The target is the TonB-dependent receptor plug domain-containing protein from Gemmatimonadota, possibly one domain of a longer chain.

Target sequence: MRMNMLRMIAVMAFALAACGPAGTSAPGRGNSRLITEQEIQESPTTNLLETVQRLRPGWLTPRYHGGSRGYPAVFVGSQRYGEIDYLRNVETANVREVHFFDPVAASARFGRNVPFGVIQVIVDIGG

Starting binder sequence: SEPYPPNLKNPVDRQMYEFYLKHGAEELRKKLAKVLGPDYAKVHEENVKGLKELAERMAAAAQ

The predicted pose of the binder on its target:
């Protein structure tokens, strides 16, 4: 008696188990400090605040520094542009990628005045 | 002049600088307001100040 039917059942059960763990946020595969152009283009959102909320909600949670709470600063390139609310003004069609720097990494890269971290937007301004 | 000077290794900063040299500050402001939204105008003076200072330093170094 060939047990092909049992193997087919085991494969389906195996696939369900694999699907279960894989059913958590699909991009466990992404760099947790980076949103790639591909991820941005695949998201149904068109403003960058909603895109970050969908793909990396942890970037938008408050941070704690020296007894104070706050949110990451938003940079475009090396220029500080403001608070996380400014992301809603950025259309994703112009965004190549987005980087996150936690408070330690942000201080090392951008110096003082970024105690809650940085969200750095890399845009294509066109030519 | 603020703590965030342009860095030409950053592709956004390089694009802004090259655009500034070719088209000037007013055209850059219009372009960035289109790309970054209407609230960009609130921070445009600091961005242009940084780009102008970089252009002046590069011109001085080339002499």
């Amino acid at each position: 008696m060939r047990m092909n039917m049992l193997r087919m059942i085991a494969v389906m059960a195996f696939a369900l188990a694999a699907c279960g763990p894989a059913g958590t946020s699909a991009p466990g595969r992404g760099n947790s400090r980076l949103i790639t152009e591909q991820e941005i283009q695949e998201s149904p959102t068109t403003n960058l605040l909603e895109t970050v909320q969908r793909l990396r909600p942890g970037w938008l949670t408050p941070r704690y520094h020296g007894g104070s709470r706050g949110y990451p600063a938003v940079f475009v390139g090396s220029q500080r542009y403001g608070e996380i609310d400014y992301l809603r003004n950025v259309e994703t069609a112009n965004v190549r990628e987005v980087h996150f720097f936690d408070p330690v990494a942000a201080s090392a890269r951008f110096g003082r005045n970024v105690p809650f971290g940085v969200i750095q937007v890399i845009v294509d301004i066109g030519g | 002049s603020e703590p965030y000077p342009p860095n030409l290794k950053n592709p956004v900063d390089r694009q802004m600088y090259e655009f500034y040299l070719k088209h000037g500050a007013e055209e850059l402001r219009k372009k960035l307001a289109k790309v970054l939204g209407p609230d960009y105008a609130k921070v445009h003076e600091e961005n242009v100040k940084g780009l102008k200072e970089l252009a002046e330093r590069m011109a001085a170094a080339a002499q």

The structures and outcomes below were all computed, not measured, so every statement about binding is a prediction.

## Round 1: Gln15→Trp

Gln15 sits on helix 1 of the binder. In the starting design its side chain hydrogen-bonded to the backbone of the target's Ile125 and packed against that residue. This round replaced it with tryptophan.

The substitution is predicted to be strongly damaging, and the starting design remained the working design. The model did not settle on a trustworthy placement for the variant, so no new contacts can be read. A likely reason is that the bulky indole takes more room than glutamine and cannot replace its amide.

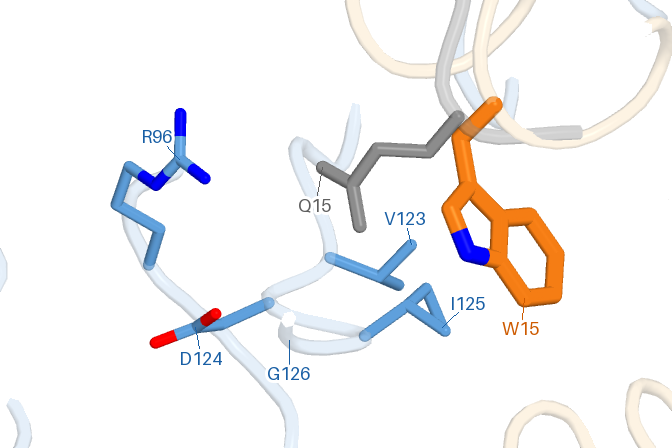
Gln15→Trp on the binder, with the old side chain in gray, the new one in orange and target residues including Val123, Asp124 and Ile125 in blue. Each close-up shows one of several predicted models, with close polar atoms joined by dashes; the text follows the consensus of the predictions, so the two can differ.

## Round 2: Asp13→Thr

Asp13, near the start of helix 1, faced the target's Ser78. Its side chain hydrogen-bonded to both the side chain and the backbone of that serine, and also packed against it. Threonine is smaller and uncharged, though it can still form hydrogen bonds.

The variant is a much poorer predicted binder, and the working design did not change. Again the modelled complex was too uncertain to show what threonine would touch. The loss probably reflects the missing carboxylate, which a lone hydroxyl may not replace at Ser78.

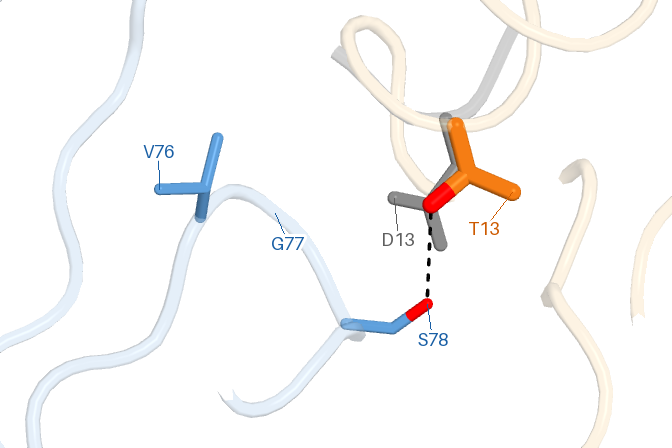
Asp13→Thr on the binder, beside target residues Val76, Gly77 and Ser78.

## Round 3: Val43→Pro

Val43 lies on helix 3, where it packed against the target's Tyr81. Proline took its place.

This substitution is predicted to be damaging, so the working design stood. Pro43 still packed on Tyr81, but the neighboring binder residue Asp39 lost its packing on Tyr86 and its hydrogen bond to Asn89. New contacts appeared elsewhere, including a hydrogen bond from Asn47 to Tyr81, without rescuing the prediction. Proline lacks the backbone hydrogen that a helix normally uses, so it may have disturbed helix 3 rather than the contact at position 43 itself.

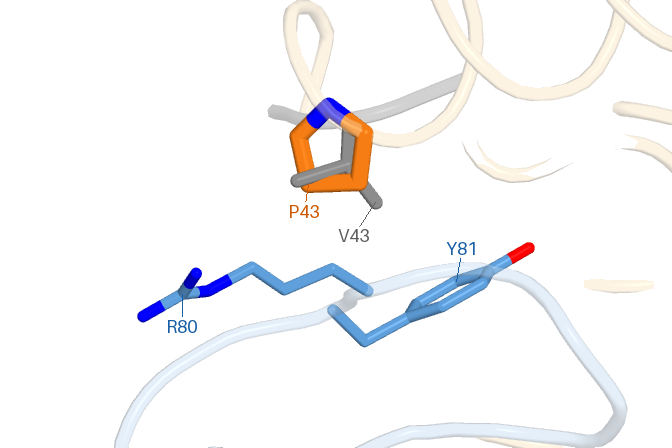
Val43→Pro on the binder, beside target residues Arg80 and Tyr81.

## Round 4: Tyr4→Trp, Met16→Phe and Leu36→Ile

Three binder residues changed together. Tyr4, in the N-terminal loop, packed on the target's Phe75 and Arg80. Met16, on helix 1, came close to Val76 and Ile125 without firm packing. Leu36, on helix 2, packed against Val76, Tyr81 and Val123.

The combination is a poorer predicted binder, and the working design was kept. Trp4 moved to Ser78, Phe16 packed on Ile125, and Ile36 kept its old partners while adding Val90 and a backbone hydrogen bond to Tyr86. Meanwhile, Asp13 no longer packed on Ser78, Leu32 lost Ile125, and Asp39 lost Tyr86. The larger aromatic side chains may have shifted the binder slightly, but the round cannot say which substitution was responsible.

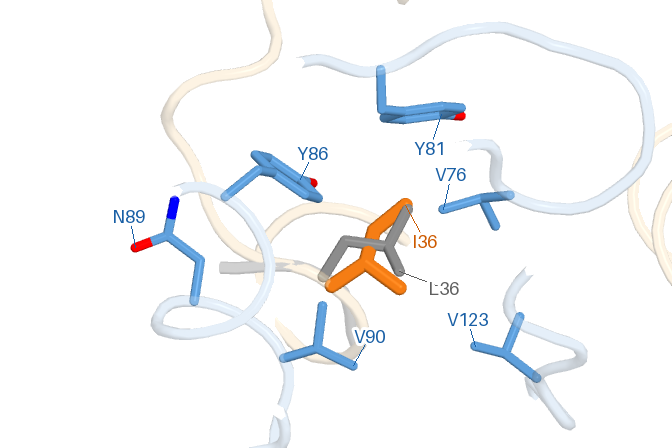
Leu36→Ile on the binder, beside target residues including Val76, Tyr81, Val90 and Val123.

## Round 5: Glu56→Ala

Glu56 is far along helix 3 and had no steady contact with the target. Alanine removed its charge and most of its side chain.

The substitution is predicted to be advantageous, and the design carrying Ala56 became the working design. Ala56 made no steady target contact either. The one new contact was distant: the side chain of Gln15 now hydrogen-bonded to the backbone of the target's Val123. The contacts do not explain the gain; alanine's strong preference for helices is one possible contribution.

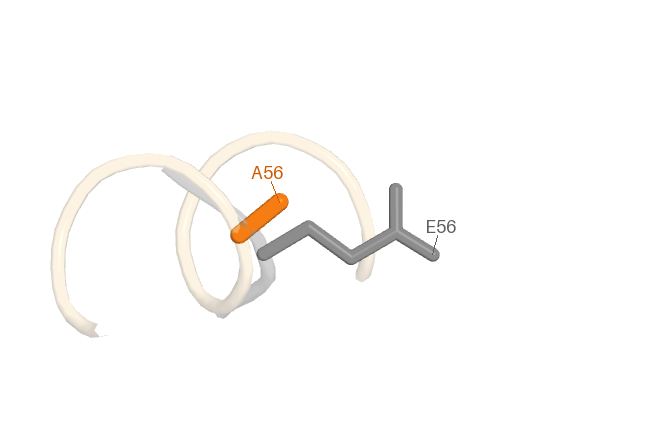
Glu56→Ala on the binder, with no target residue close enough to be drawn.

## Round 6: Ser1→Val, Glu2→Lys and Val43→Asn

Ser1 had no steady contact. Glu2, beside it in the loop, came near the target's Arg112 and Asn113. Val43 packed on Tyr81.

Together these substitutions are predicted to be strongly damaging, and the Ala56 design stayed in place. Neither Val1 nor Lys2 held a steady contact. Asn43 hydrogen-bonded through its side chain to the backbone of Tyr81, and Lys42 gained a hydrogen bond to Tyr86, yet these polar contacts did not compensate. Placing a positive lysine near Arg112 may have been unfavorable, although the effect cannot be divided among the three changes.

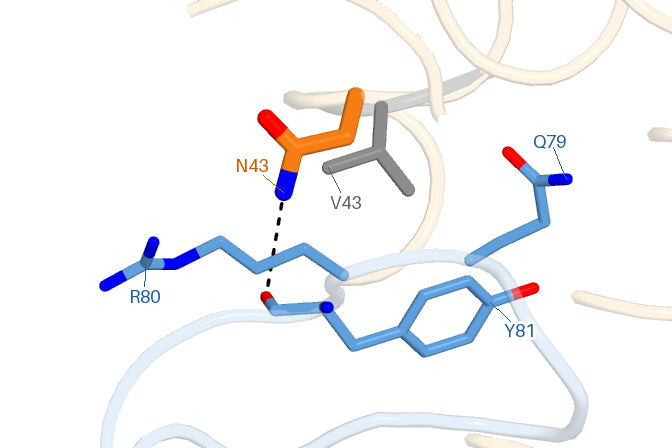
Val43→Asn on the binder, beside target residues Gln79, Arg80 and Tyr81.

## Round 7: Pro5→Ser, Asn10→Met and Met16→Thr

Pro5 hovered near the target's Ser78, Asn10 packed on Gly77, and Met16 lay close to Val76 and Ile125. The first two are loop residues, while Met16 is on helix 1.

The trio is a far poorer predicted binder, leaving the working design unchanged. No dependable arrangement emerged from which to read new contacts. Threonine offers less greasy surface than methionine near Val76 and Ile125, which may have hurt, but nothing here separates that from the loop changes.

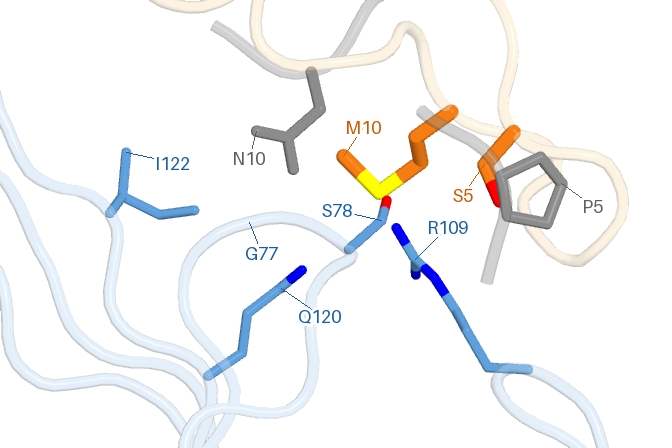
Asn10→Met and Pro5→Ser laid onto the earlier design's pose, beside target residues including Gly77, Ser78 and Ile122.

## Round 8: Glu2→Phe

This time position 2 changed alone. Glu2 was still near the target's Arg112 and Asn113, and phenylalanine replaced its acid with a neutral aromatic ring.

The variant is predicted to be damaging, so the Ala56 design carried on. Phe2 found no steady partner on the target, while Val43 gained packing on Gln79. The loss of a negative charge near Arg112 is a plausible reason, even though the original contact was loose.

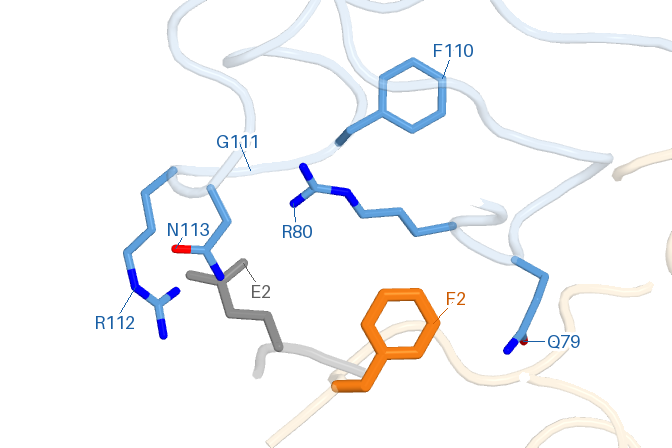
Glu2→Phe on the binder, beside target residues including Arg80, Arg112 and Asn113.

## Round 9: Tyr4→Asn, Asp13→Phe and Lys42→Phe

In the working design, Tyr4 packed on the target's Phe75 and Phe110, and its side chain hydrogen-bonded to the backbone of Phe110. Asp13 kept its hydrogen bonds and packing at Ser78, and Lys42, on helix 3, was close to Tyr86.

The combination is predicted to be strongly damaging and was not carried forward. The variant had no reliable modelled placement. Phenylalanine cannot form the side-chain hydrogen bonds that Asp13 made to Ser78, a likely contributor given round 2, but the other two substitutions may also have mattered.

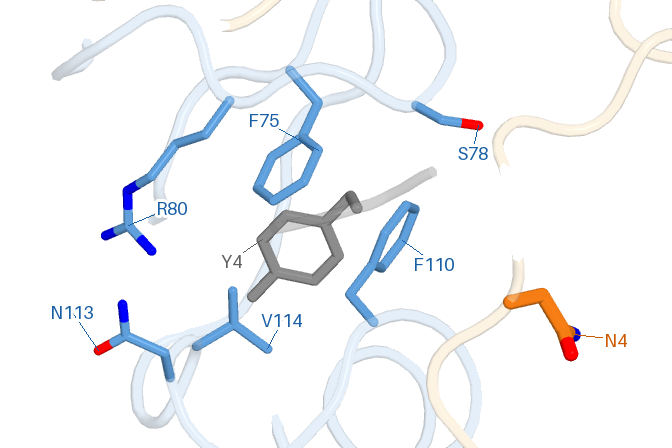
Tyr4→Asn laid onto the earlier design's pose, beside target residues including Phe75, Arg80 and Phe110.

## Round 10: Tyr4→Trp, Tyr40→Met and Glu46→Tyr

Tyr4 had the same partners as in the previous round. Tyr40 and Glu46, both on helix 3, were only near the target's Tyr81 and Gln79, respectively.

This set is predicted to be tolerated, with almost no net change, and the working design was retained. Trp4 made a backbone hydrogen bond to Gln79, Met40 packed on Tyr81 and Tyr86, and Tyr46 remained merely near Gln79. Asn47 gained a hydrogen bond to Tyr81, whereas Leu32 lost Ile125 and Asp39 lost both Tyr86 and Asn89. The new contacts may simply have offset the lost ones.

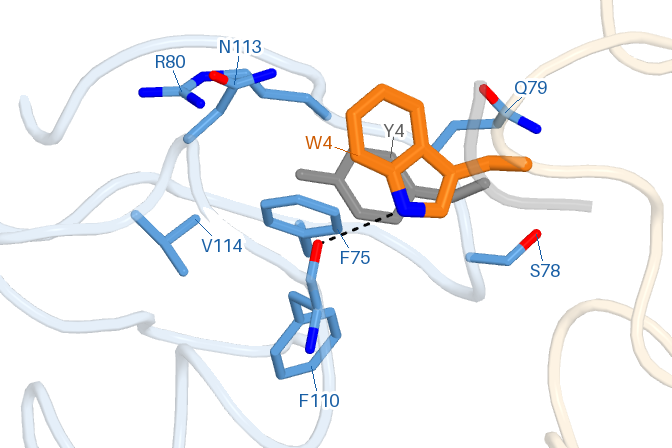
Tyr4→Trp on the binder, beside target residues including Phe75, Gln79 and Phe110.

## Round 11: Asp13→His

Asp13 was again tested alone, with its contacts to Ser78 intact beforehand. Histidine is larger and has no carboxylate, but its ring can still take part in hydrogen bonds.

It is a much poorer predicted binder, and the working design stayed as it was. No confident set of contacts could be assigned to His13. As with threonine, the ability to form hydrogen bonds was apparently not enough, which suggests that the acid itself matters.

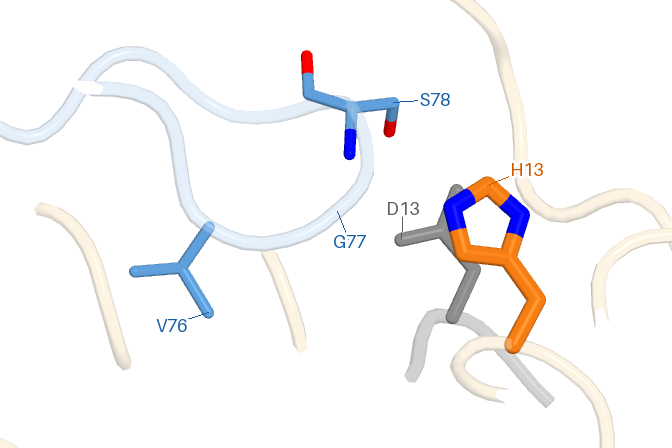
Asp13→His on the binder, beside target residues Val76, Gly77 and Ser78.

## Round 12: Tyr4→Phe, Met16→Leu and Gly37→Asp

Tyr4 still packed on Phe75 and Phe110 and hydrogen-bonded to the latter's backbone. Met16 was near Val76 and Ile125, and Gly37, in the loop before helix 3, was near Tyr81 and Asn89.

The trio is predicted to be strongly damaging, so none of it was kept. Phe4 packed on Ser78 and Phe110 and made a backbone hydrogen bond to Gln79, Leu16 packed on Ile125, and Asp37 both hydrogen-bonded to and packed on Asn89. Against this, Leu32 lost Ile125, Leu36 lost Val123, and Asp39 lost Tyr86. Glycine is unusually flexible, so giving position 37 a side chain may have strained the loop, though the blame cannot be assigned.

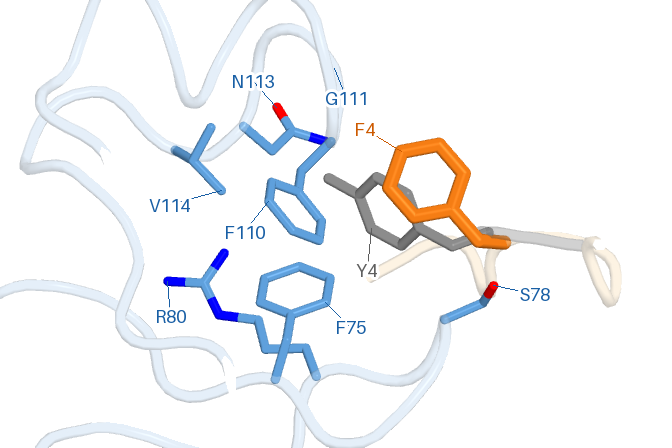
Tyr4→Phe on the binder, beside target residues including Phe75, Ser78 and Phe110.

## Round 13: Val43→Ile

Val43 packed on the target's Tyr81 from helix 3. Isoleucine keeps the branched, greasy character and adds one carbon.

The substitution is predicted to be advantageous, and the design with Ile43 and Ala56 became the working design. Ile43 packed on Gln79 as well as Tyr81, probably because of its extra reach. In the loop, Pro5 gained a backbone hydrogen bond to Ser78, and Asn10's side chain bonded to the backbone of Gly77. Some packing was lost elsewhere, including Leu32 on Ile125.

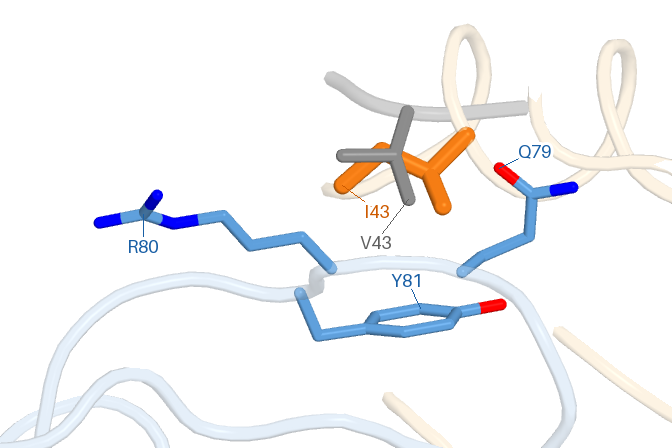
Val43→Ile on the binder, beside target residues Gln79, Arg80 and Tyr81.

## Round 14: Ser1→Gln, Pro5→Arg and Val12→Thr

Ser1 had no steady contact, Pro5 made its backbone hydrogen bond to Ser78, and Val12, at the start of helix 1, packed on the target's Gly77, Ile122 and Val123.

The trio is a better predicted binder and was carried forward whole. Gln1 remained without a steady contact, and Arg5 was only near Ser78. Thr12 packed on Val76, Gly77 and Val123, and its side chain hydrogen-bonded to the backbone of Val123. Elsewhere, Gln15 gained a hydrogen bond to Asp124 and His23 one to the backbone of Gly127, while Asn10 lost its bond to Gly77. Threonine's hydroxyl offers a plausible reason, since valine has no such group, but the three changes were never separated.

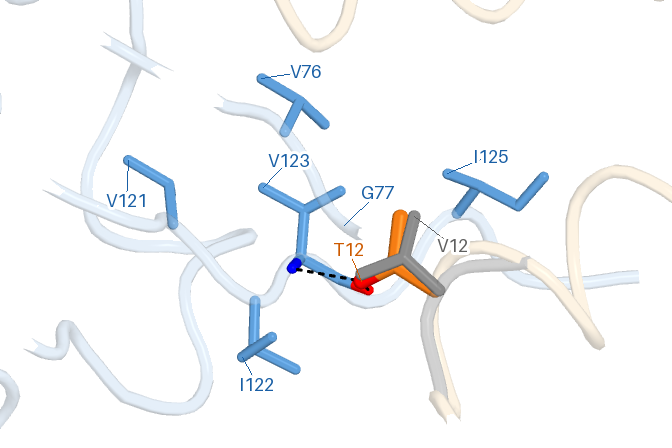
Val12→Thr on the binder, beside target residues including Val76, Gly77 and Val123.

## Round 15: His23→Ser, Lys31→Tyr and Leu36→Gln

The side chain of His23 hydrogen-bonded to the backbone of Gly127. Lys31 did the same with Ile125 and packed on it. Leu36 packed on Val76, Tyr81 and Val123, with a backbone hydrogen bond to Tyr81.

The combination is predicted to be damaging, and the working design held. Ser23 had no steady contact. Tyr31 packed on Ile125 and Gly126 and hydrogen-bonded to the latter's backbone. Gln36 kept Tyr81 but lost Val76 and Val123. Polar glutamine suits those greasy partners poorly, a reasonable but unisolated explanation.

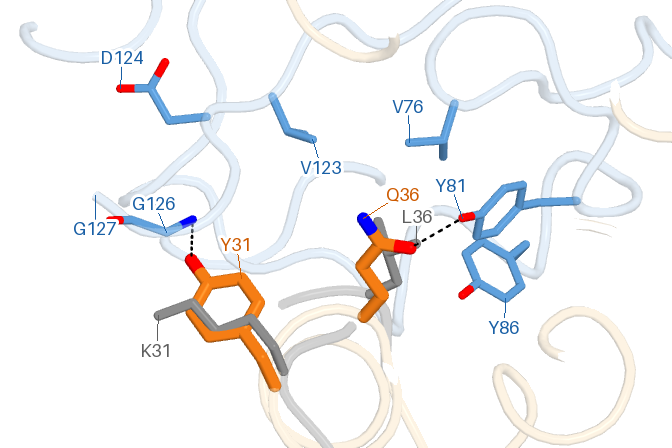
Leu36→Gln and Lys31→Tyr on the binder, beside target residues including Val76, Tyr81, Val123 and Gly126.

## Round 16: Val35→Met

Val35, on helix 2, packed on the target's Asn94 and Val123. Methionine is longer and more flexible, but still hydrophobic.

The substitution is predicted to be tolerated, making essentially no difference, and Val35 was retained. Met35 kept both partners and added Ile125, while Asn47 began packing on Gln79. Similar hydrophobicity probably accounts for the even result.

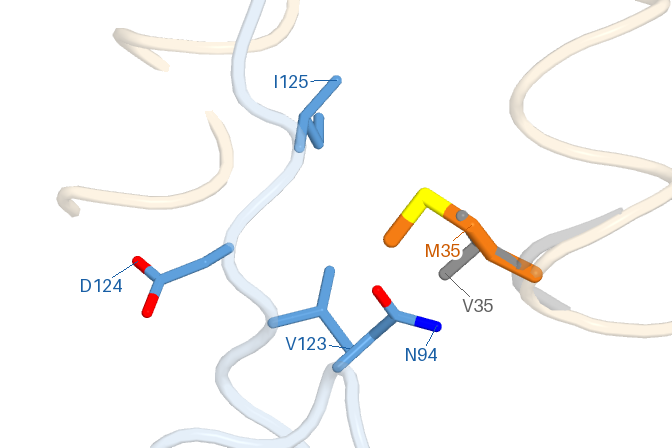
Val35→Met on the binder, beside target residues Asn94, Val123, Asp124 and Ile125.

## Round 17: Arg5→Pro, Val35→Ile and Ile43→Pro

Arg5 was close to Ser78, Val35 packed on Asn94 and Val123, and Ile43 packed on Gln79 and Tyr81. The first substitution restored the starting residue at position 5.

Together they are predicted to be strongly damaging, and the working design was unchanged. All three new residues kept the old partners, although Asp39 lost its packing on Tyr81. Local contacts therefore do not explain the size of the loss. As in round 3, proline within helix 3 is a likely contributor.

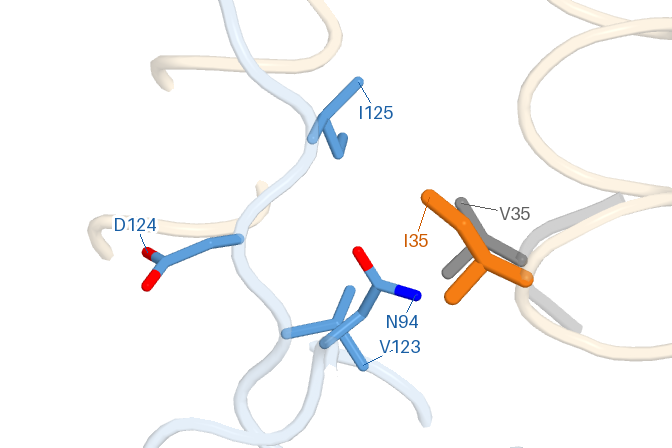
Val35→Ile on the binder, beside target residues Asn94, Val123, Asp124 and Ile125.

## Round 18: Asn7→Met

Asn7, in the N-terminal loop, was near the target's Ser78 without packing firmly. Methionine replaced its polar amide with a greasy chain.

The variant is a far poorer predicted binder, so Asn7 stayed. Met7 held no steady contact, Tyr4 lost its packing on Ser78 and Gln79, and Phe19 lost Ile125. A hydrophobic side chain is probably a poor match for this polar spot.

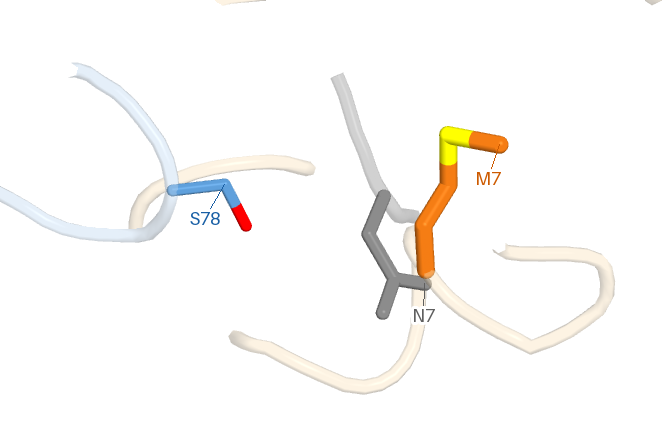
Asn7→Met on the binder, beside target residue Ser78.

## Round 19: Leu36→Lys

Leu36 again packed on Val76, Tyr81 and Val123 and made a backbone hydrogen bond to Tyr81. Here lysine replaced it alone.

The substitution is predicted to be damaging, and the working design was kept. Lys36 came only near Tyr86 and Asn89. Phe19 and His23 also lost their contacts with Gly127, and Val35 its packing on Asn94. A charged side chain is an unlikely partner for Val76 and Val123.

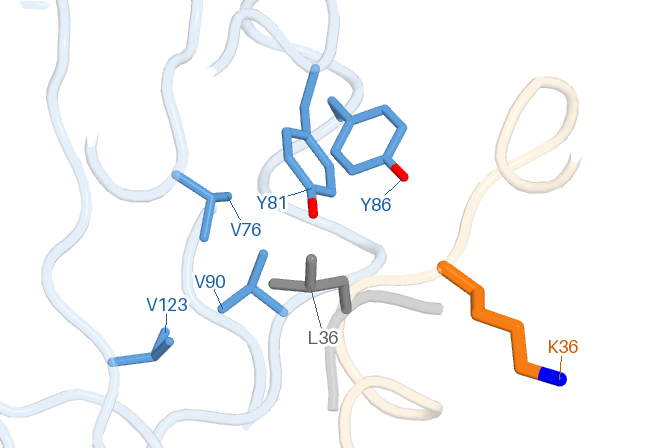
Leu36→Lys on the binder, beside target residues including Val76, Tyr81 and Val123.

## The final design

The best design overall is the one from round 14. It carries Ser1→Gln, Pro5→Arg, Val12→Thr, Val43→Ile and Glu56→Ala, and is a far better predicted binder than the starting design.

Final binder sequence: QEPYRPNLKNPTDRQMYEFYLKHGAEELRKKLAKVLGPDYAKIHEENVKGLKELAARMAAAAQ

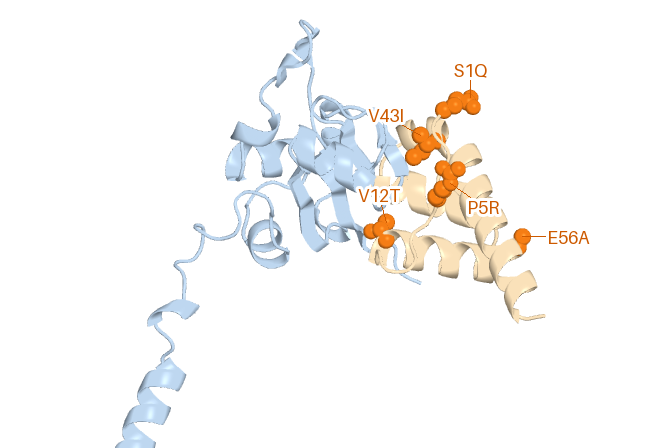
The whole final complex, with the target in pale blue, the binder in pale orange and the side chains that differ from the start as orange spheres.

## What this target wants from a binder

The predictions favor an acid at binder position 13, facing the target's Ser78. Threonine and histidine each failed there alone, and phenylalanine failed in company. They also favor glutamine at 15, where its amide reaches the backbone around Ile125; tryptophan was strongly damaging.

Against Gln79 and Tyr81, position 43 needs a branched, greasy side chain, with isoleucine ahead of valine. Proline was damaging alone, and asparagine appeared only in a losing combination. Leucine remains the best-supported choice at 36, against Val76, Tyr81 and Val123. Lysine was damaging there alone, while isoleucine and glutamine were tested only in losing groups. Position 35 accepts valine or methionine.

In the N-terminal loop, the predictions favor keeping Asn7 near Ser78 and Glu2 near Arg112. Thr12 is promising for its contact with Val123, but its benefit was never separated from those of Gln1 and Arg5. Substitutions at Tyr4, Met16 and Gly37 were tested only in groups, so their own effects remain open. Ala56 is favored without a contact to explain it, a reminder that useful changes can lie away from the interface.

The main things to avoid are losing the acid at 13, putting bulk at 15, placing proline at 43 in helix 3, and setting charge against the greasy patch at 36.